Substitutions in a nanobody designed against the ribonuclease P protein component

The target was the ribonuclease P protein component from Betaproteobacteria.

Target sequence: MPKSHRLRKANEFSSVIQFKCSASSEFLQIFAKPNNLAHSRLGLIVASKIEQLAAKRNRVKRLLRELFREQQRDLAGLDMVVRLRRPVIRDDSSRMIDEARALMLQLQRCCG

Starting nanobody, numbered sequentially along its chain: EVQLVESGGGLVQAGGSLRLSCVASGITISDNWMAWYRQPPGNERDWVATIFKENTYYADSVKGRFTVSRDNAKNTLYLQMNSLEPEDTATYYCWDGRNSIWGQGTLVTVSS

In silico complex, binder last:
Amino acid sequence: MPKSHRLRKANEFSSVIQFKCSASSEFLQIFAKPNNLAHSRLGLIVASKIEQLAAKRNRVKRLLRELFREQQRDLAGLDMVVRLRRPVIRDDSSRMIDEARALMLQLQRCCG
Amino acid sequence: EVQLVESGGGLVQAGGSLRLSCVASGITISDNWMAWYRQPPGNERDWVATIFKENTYYADSVKGRFTVSRDNAKNTLYLQMNSLEPEDTATYYCWDGRNSIWGQGTLVTVSS
């Protein structure tokens, strides 16, 4: 995922969260805000208090970044922050991704 | 075409019970993972319960009070809600994870 498609600064994360357009799933909370760009940007919050193993945190981040890359056309013009709420074991990964896809598209309709 | 239609919502006093139904068409619900979500007035949509294969999962706020189940002969998903509290007031949505389809929602109002 290119650097231009990532939220990096704390104020960018805060700006999206404070826009108050969000939804939550079993595994995720997702926030969105319009950004006036021709593409979307993604910020990830995968806290060690939620998933203690670094390898598992990195796996969650990789899966979410890959989904976001696939969804770029549908999400254009939105900044999104995705926060992990619960640990994700390998058998739950496809359900987490199904949830993320559904909530991102719902938020595109709501926030976009 | 896949469609989900929720019913069973209404007004109930605190401590009461309701059973929500979600009738599916265009899919066989025994083959899918399905969930209930709820959206309180003016708030974010939040996960309530999931049924996946033989397993059920619940948000902490509803454990012990709500039960998700399905009737394969009627192609219907249920949410039995007991010991209802005013904080349970929301529009409840049925979701099919495989096809990423939402129902239109059914309103539950719990008065004190």

No experiment stands behind the structures or binding outcomes described here; all were predicted.

The first mutant changed phenylalanine 52 to leucine in the nanobody's CDR2, where the phenyl ring had rested against the target's Arg95. It was expected to bind far less avidly than the starting nanobody, which remained the working design. No reliable bound arrangement emerged. A flat ring probably offered the arginine a surface that a smaller, branched side chain could not.

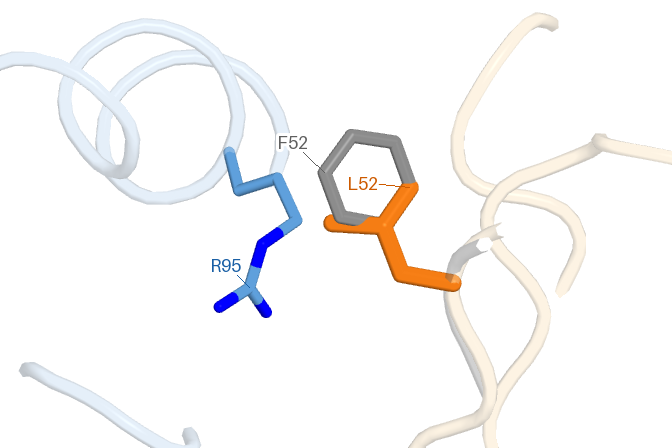
Phenylalanine 52 to leucine, overlaid on the earlier pose near target Arg95, with the old side chain gray, the new one orange and the target blue. Dashes in these pictures mark polar contacts in a single prediction; the description keeps to bonds found in a majority of the models.

The next substitution was tyrosine 57 to histidine, at a CDR2 position that had only grazed the target's Glu26 and Arg95. By prediction it improved binding, and the mutant became the working design. His57 settled against target Glu26, suggesting that the smaller polar ring fitted more comfortably beside the acidic side chain.

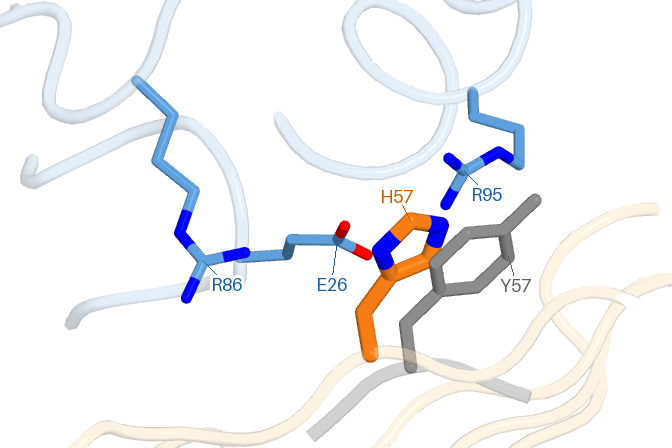
Tyrosine 57 to histidine, with target Glu26, Arg86 and Arg95.

Threonine 50 to alanine altered a CDR2 residue that had formed a hydrogen bond with target Glu26. The change greatly weakened predicted binding and was dropped. The mutant could not be placed on the target with confidence. Alanine has no hydroxyl, so the glutamate was probably left without a polar partner.

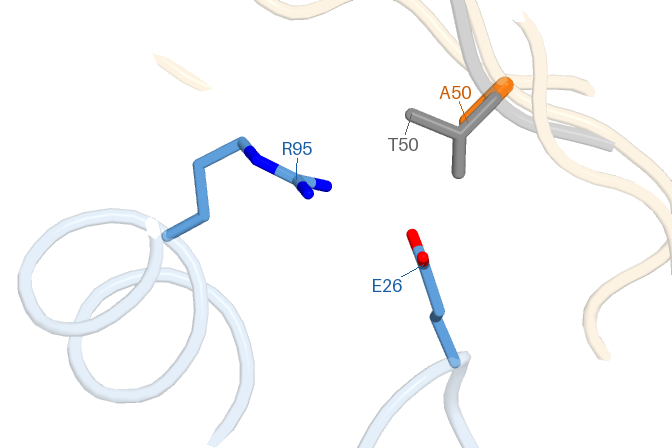
Threonine 50 to alanine, overlaid on the earlier pose with target Glu26 and Arg95.

In CDR3, glycine 97 to alanine added a methyl group where the nanobody had brushed target Asp98. The computed verdict was strongly destabilizing for binding, and glycine stayed. No dependable complex was available to show why. The methyl may have crowded its neighbors, or the loop may have needed a backbone conformation that glycine adopts more easily.

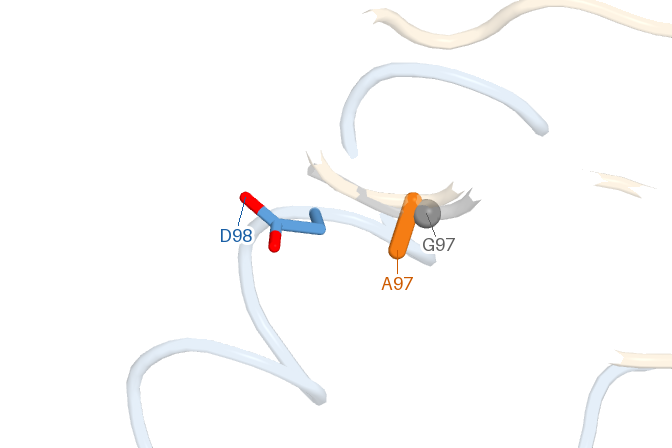
Glycine 97 to alanine, overlaid on the earlier pose with target Asp98.

Tryptophan 33 to arginine replaced a CDR1 ring that lay against the target's helical residues Arg95, Asp98 and Glu99 and was hydrogen-bonded to Asp98. This mutant was expected to bind much less avidly than the working design and was discarded. Its placement was uncertain. Although two nearby acids might seem to invite a positive charge, arginine probably could not replace the broad indole surface, and target Arg95 may have repelled it.

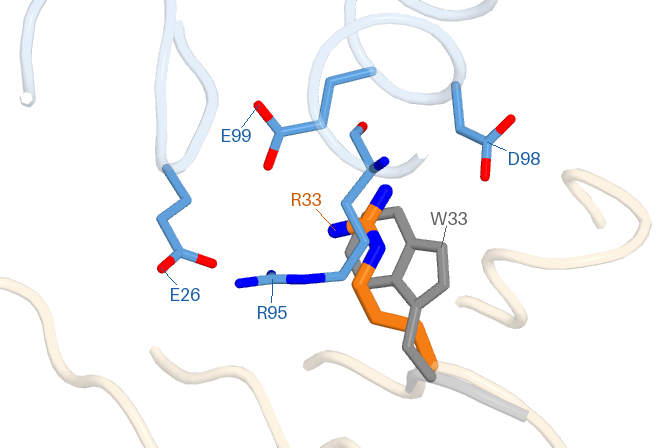
Tryptophan 33 to arginine, overlaid on the earlier pose with target Glu26, Arg95, Asp98 and Glu99.

Three substitutions then came together: phenylalanine 52 to tryptophan, histidine 57 back to tyrosine and, in CDR3, arginine 98 to lysine. In the working design, Phe52 no longer had a steady contact, His57 lay against target Glu26, and Arg98 scarcely reached target Asp98. The combination was predicted to improve binding, and all three were carried forward. Trp52 and Tyr57 both pressed against target Arg95, while Lys98 remained marginal. In the nanobody framework, Glu44 gained a hydrogen bond to target Ser22 and Asp46 a salt bridge to target Arg85, both also seen in the starting complex. Aromatic packing around the target's Arg95 may have helped, but no single substitution could be credited.

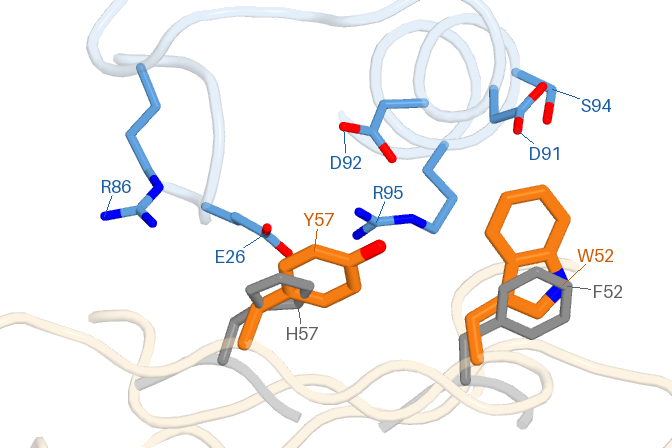
Histidine 57 to tyrosine and phenylalanine 52 to tryptophan, with target residues including Glu26, Asp92 and Arg95.

Another mutant combined serine 30 to glycine, tryptophan 33 to arginine and tryptophan 52 to glycine. Ser30, in CDR1, had no lasting contact, whereas both tryptophans met target Arg95, and Trp33 also engaged target Asp98 and Glu99. The set sharply weakened modelled binding and was not kept. No convincing pose remained. Losing both rings was the likely cause, particularly as arginine at position 33 had already fared badly alone; the effect of Gly30 could not be separated.

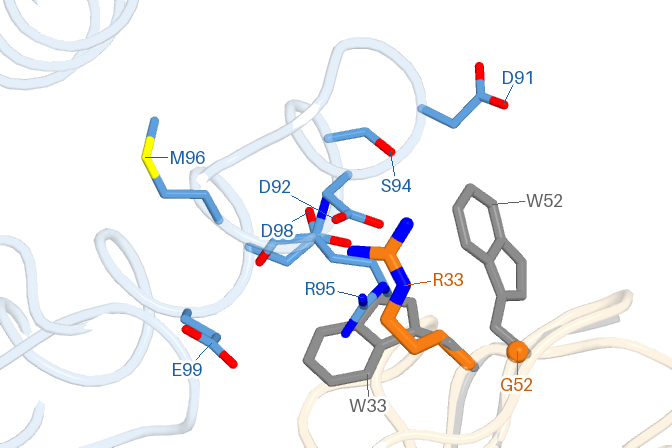
Tryptophan 33 to arginine and tryptophan 52 to glycine, overlaid on the earlier pose with target residues including Arg95, Asp98 and Glu99.

Lysine 53 to arginine involved a CDR2 residue with no regular partner on the target. The computed verdict was roughly neutral for binding, and lysine was retained. Arg53 found no steady partner either, so exchanging one positive side chain for another presumably left the interface undisturbed.

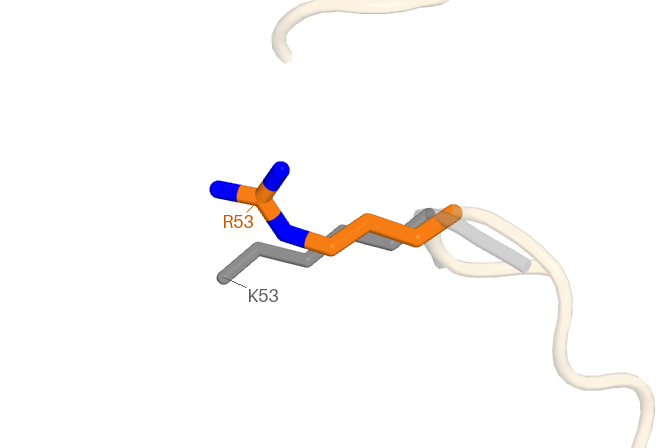
Lysine 53 to arginine, with no target residue near enough to be drawn.

Tryptophan 33 to asparagine put a small amide where the indole had covered target Arg95, Asp98 and Glu99. The mutant was expected to bind far less avidly than the working design and was set aside. It had no well-defined binding mode. Asparagine can donate a hydrogen bond, but it was probably too short to span this stretch of helix.

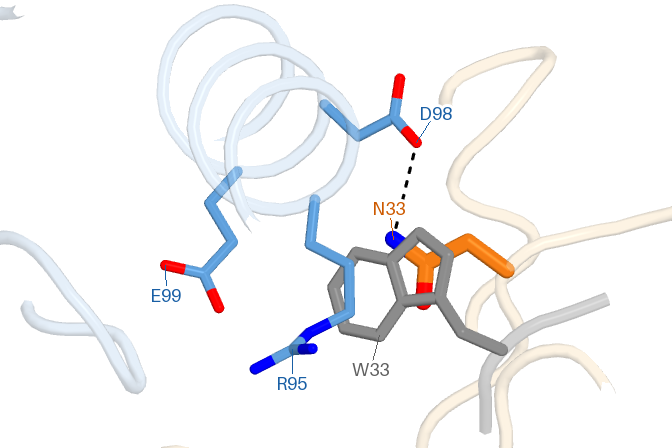
Tryptophan 33 to asparagine, with target Arg95, Asp98 and Glu99.

Tryptophan 33 to tyrosine offered the same three target residues a different aromatic ring. According to the prediction it severely impaired binding, so tryptophan stayed. Tyr33 still touched target Arg95 and Asp98 and kept the hydrogen bond, but no longer reached Glu99. Elsewhere, nanobody Glu44 traded its hydrogen bond to target Ser22 for contact with target Cys110, and nanobody Asp46 lost its salt bridge to target Arg85. The nanobody's Tyr57 moved from target Arg95 to Glu26, and its Trp95 gained contact with target Asp98. The smaller ring apparently let the whole interface shift, and preserving the local hydrogen bond did not compensate.

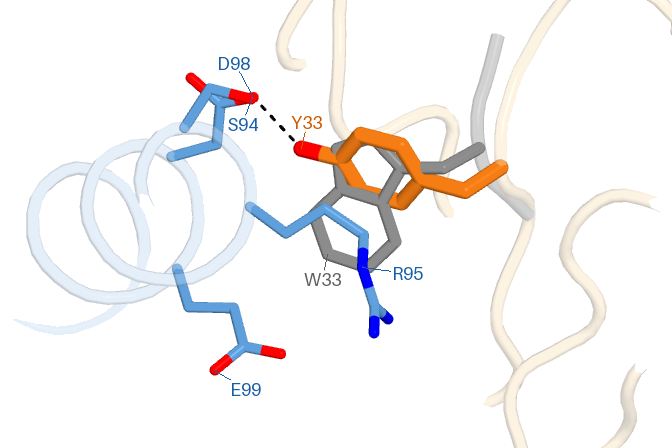
Tryptophan 33 to tyrosine, with target Ser94, Arg95, Asp98 and Glu99.

Tryptophan 33 to aspartate introduced an acid in place of the ring facing target Arg95, Asp98 and Glu99. It greatly weakened computed binding and was rejected. No trustworthy pose was found. Any attraction to the arginine was probably outweighed by lost surface and repulsion from the two target carboxylates.

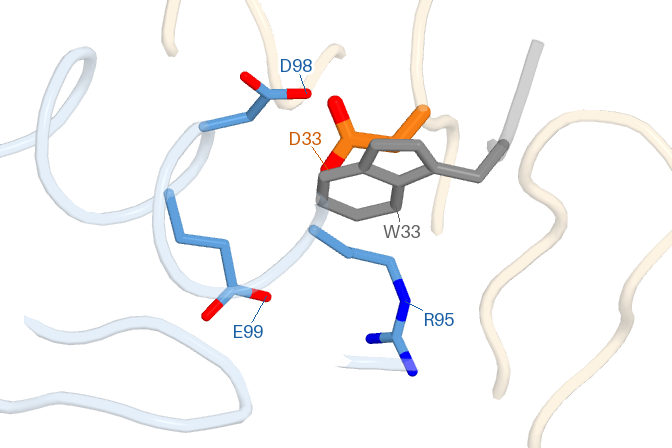
Tryptophan 33 to aspartate, with target Arg95, Asp98 and Glu99.

Tyrosine 58 to glycine removed the side chain of a CDR2 residue that lightly touched target Arg86. The change was predicted to be about neutral for binding, and the working design kept tyrosine. Gly58 made similarly faint contact, suggesting that this ring had contributed little to the interface.

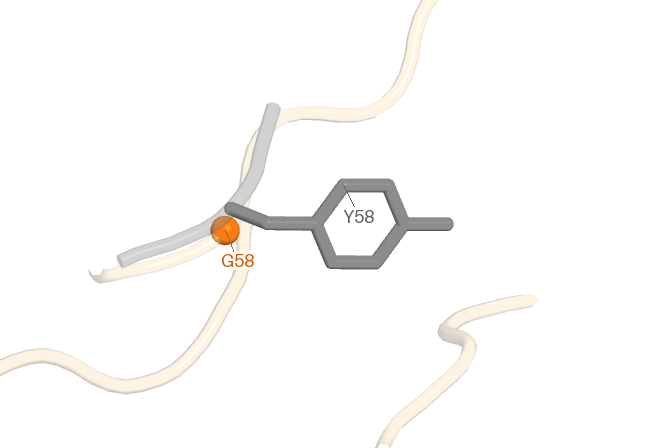
Tyrosine 58 to glycine, with no target residue close enough to be drawn.

Tyrosine 57 to tryptophan enlarged a ring that leaned on target Arg95. The mutant was expected to bind much less avidly than the working design and was not adopted. Its contacts could not be assigned reliably. Since histidine and tyrosine had both been accommodated here, the fused rings may have been too bulky for the space.

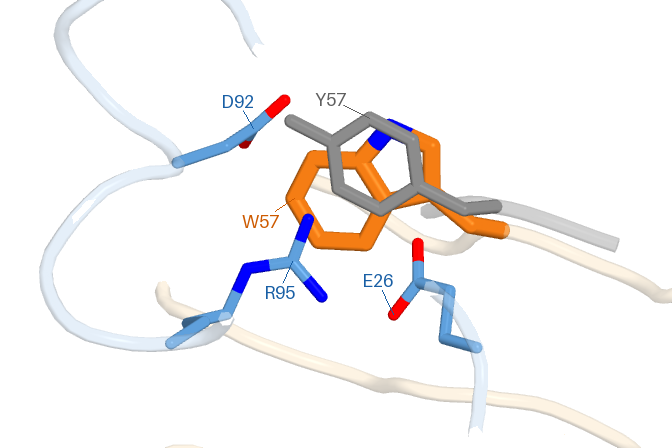
Tyrosine 57 to tryptophan, with target Glu26, Asp92 and Arg95.

Tryptophan 33 to aspartate, tryptophan 52 to phenylalanine and tyrosine 57 to leucine together changed three residues that bore on target Arg95. The combination was predicted to impair binding heavily, and none was retained. The complex was poorly defined. Asp33 could have accounted for the result, having been so unfavorable alone, so little could be concluded about the other two substitutions.

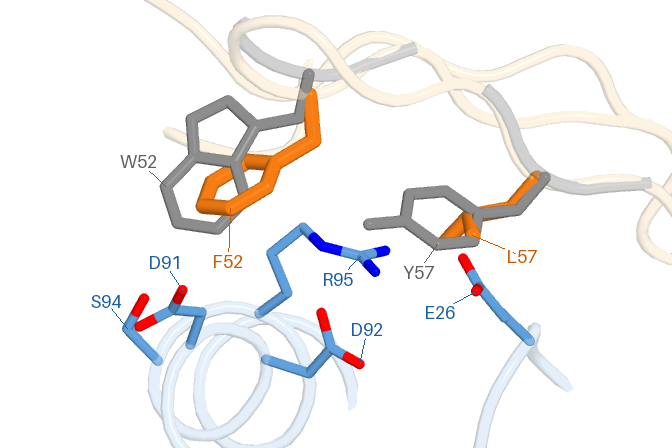
Tyrosine 57 to leucine and tryptophan 52 to phenylalanine, overlaid on the earlier pose with target residues including Glu26, Asp92 and Arg95.

Serine 100 to asparagine changed a CDR3 residue that had just skimmed target Ala102. It improved predicted binding and entered the working design. Asn100 made firmer contact with the alanine, although nanobody Tyr57 lost its packing against target Arg95. The longer side chain probably closed a gap above the alanine's small methyl group; no new hydrogen bond to the target appeared.

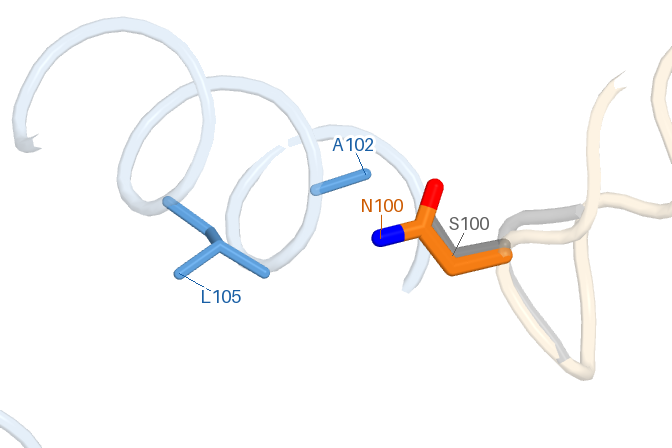
Serine 100 to asparagine, with target Ala102 and Leu105.

Threonine 50 to glutamine exchanged the hydrogen-bond partner of target Glu26 for a longer polar residue. The computed verdict was strongly destabilizing for binding, and threonine remained. The mutant took up no clear position on the target. Together with the alanine result, this suggested that the site required both a hydrogen-bond donor and a short side chain.

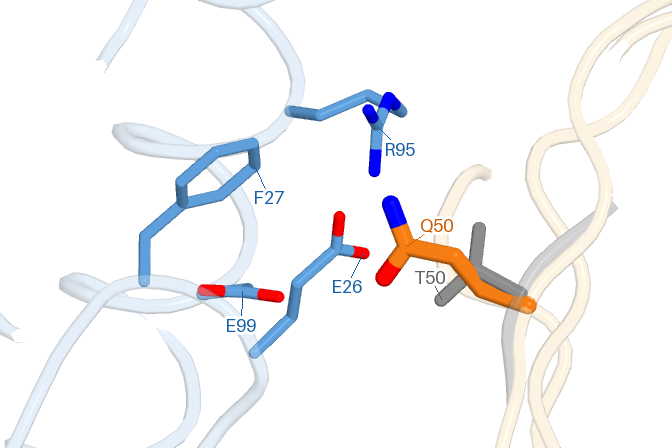
Threonine 50 to glutamine, overlaid on the earlier pose with target Glu26, Phe27, Arg95 and Glu99.

The best design overall differed from the start by phenylalanine 52 to tryptophan, arginine 98 to lysine and serine 100 to asparagine, position 57 having returned to tyrosine. It was predicted to bind far better than the starting nanobody, and its interface was modelled with confidence.

Final nanobody: EVQLVESGGGLVQAGGSLRLSCVASGITISDNWMAWYRQPPGNERDWVATIWKENTYYADSVKGRFTVSRDNAKNTLYLQMNSLEPEDTATYYCWDGKNNIWGQGTLVTVSS

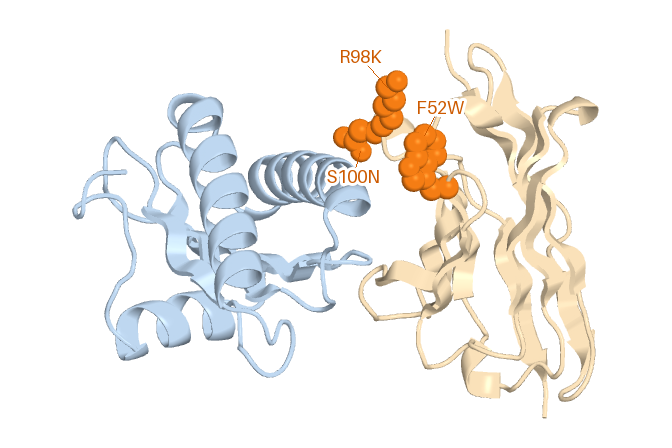
The whole final complex, with the target pale blue, the nanobody pale orange and the side chains that differ from the start as orange spheres.

The predictions favored a binder that laid broad aromatic surfaces along the target helix bearing Arg95, Asp98, Glu99 and Ala102. Nanobody Trp33 spanned the first three and hydrogen-bonded to the aspartate, and no replacement tried came close. Its Trp52 met the arginine, its unvaried Trp95 met the glutamate and alanine, and asparagine was preferred to serine at position 100, beside that alanine. A short hydrogen-bond donor, Thr50, suited the target's loop residue Glu26. Framework residues, also never varied, completed the interface: Tyr37 lay against target Ser25, Trp47 covered target Ser25, Glu26 and Arg86, and the acids Glu44 and Asp46 paired with target Ser22 and Arg85, respectively.

The predictions disfavored smaller or charged residues at nanobody position 33, leucine at 52, alanine or glutamine at 50, and even an added methyl at Gly97. Position 57 accepted a single polar ring but not tryptophan, while the substitutions tried at 53 and 58, which had little or no contact with the target, made little predicted difference.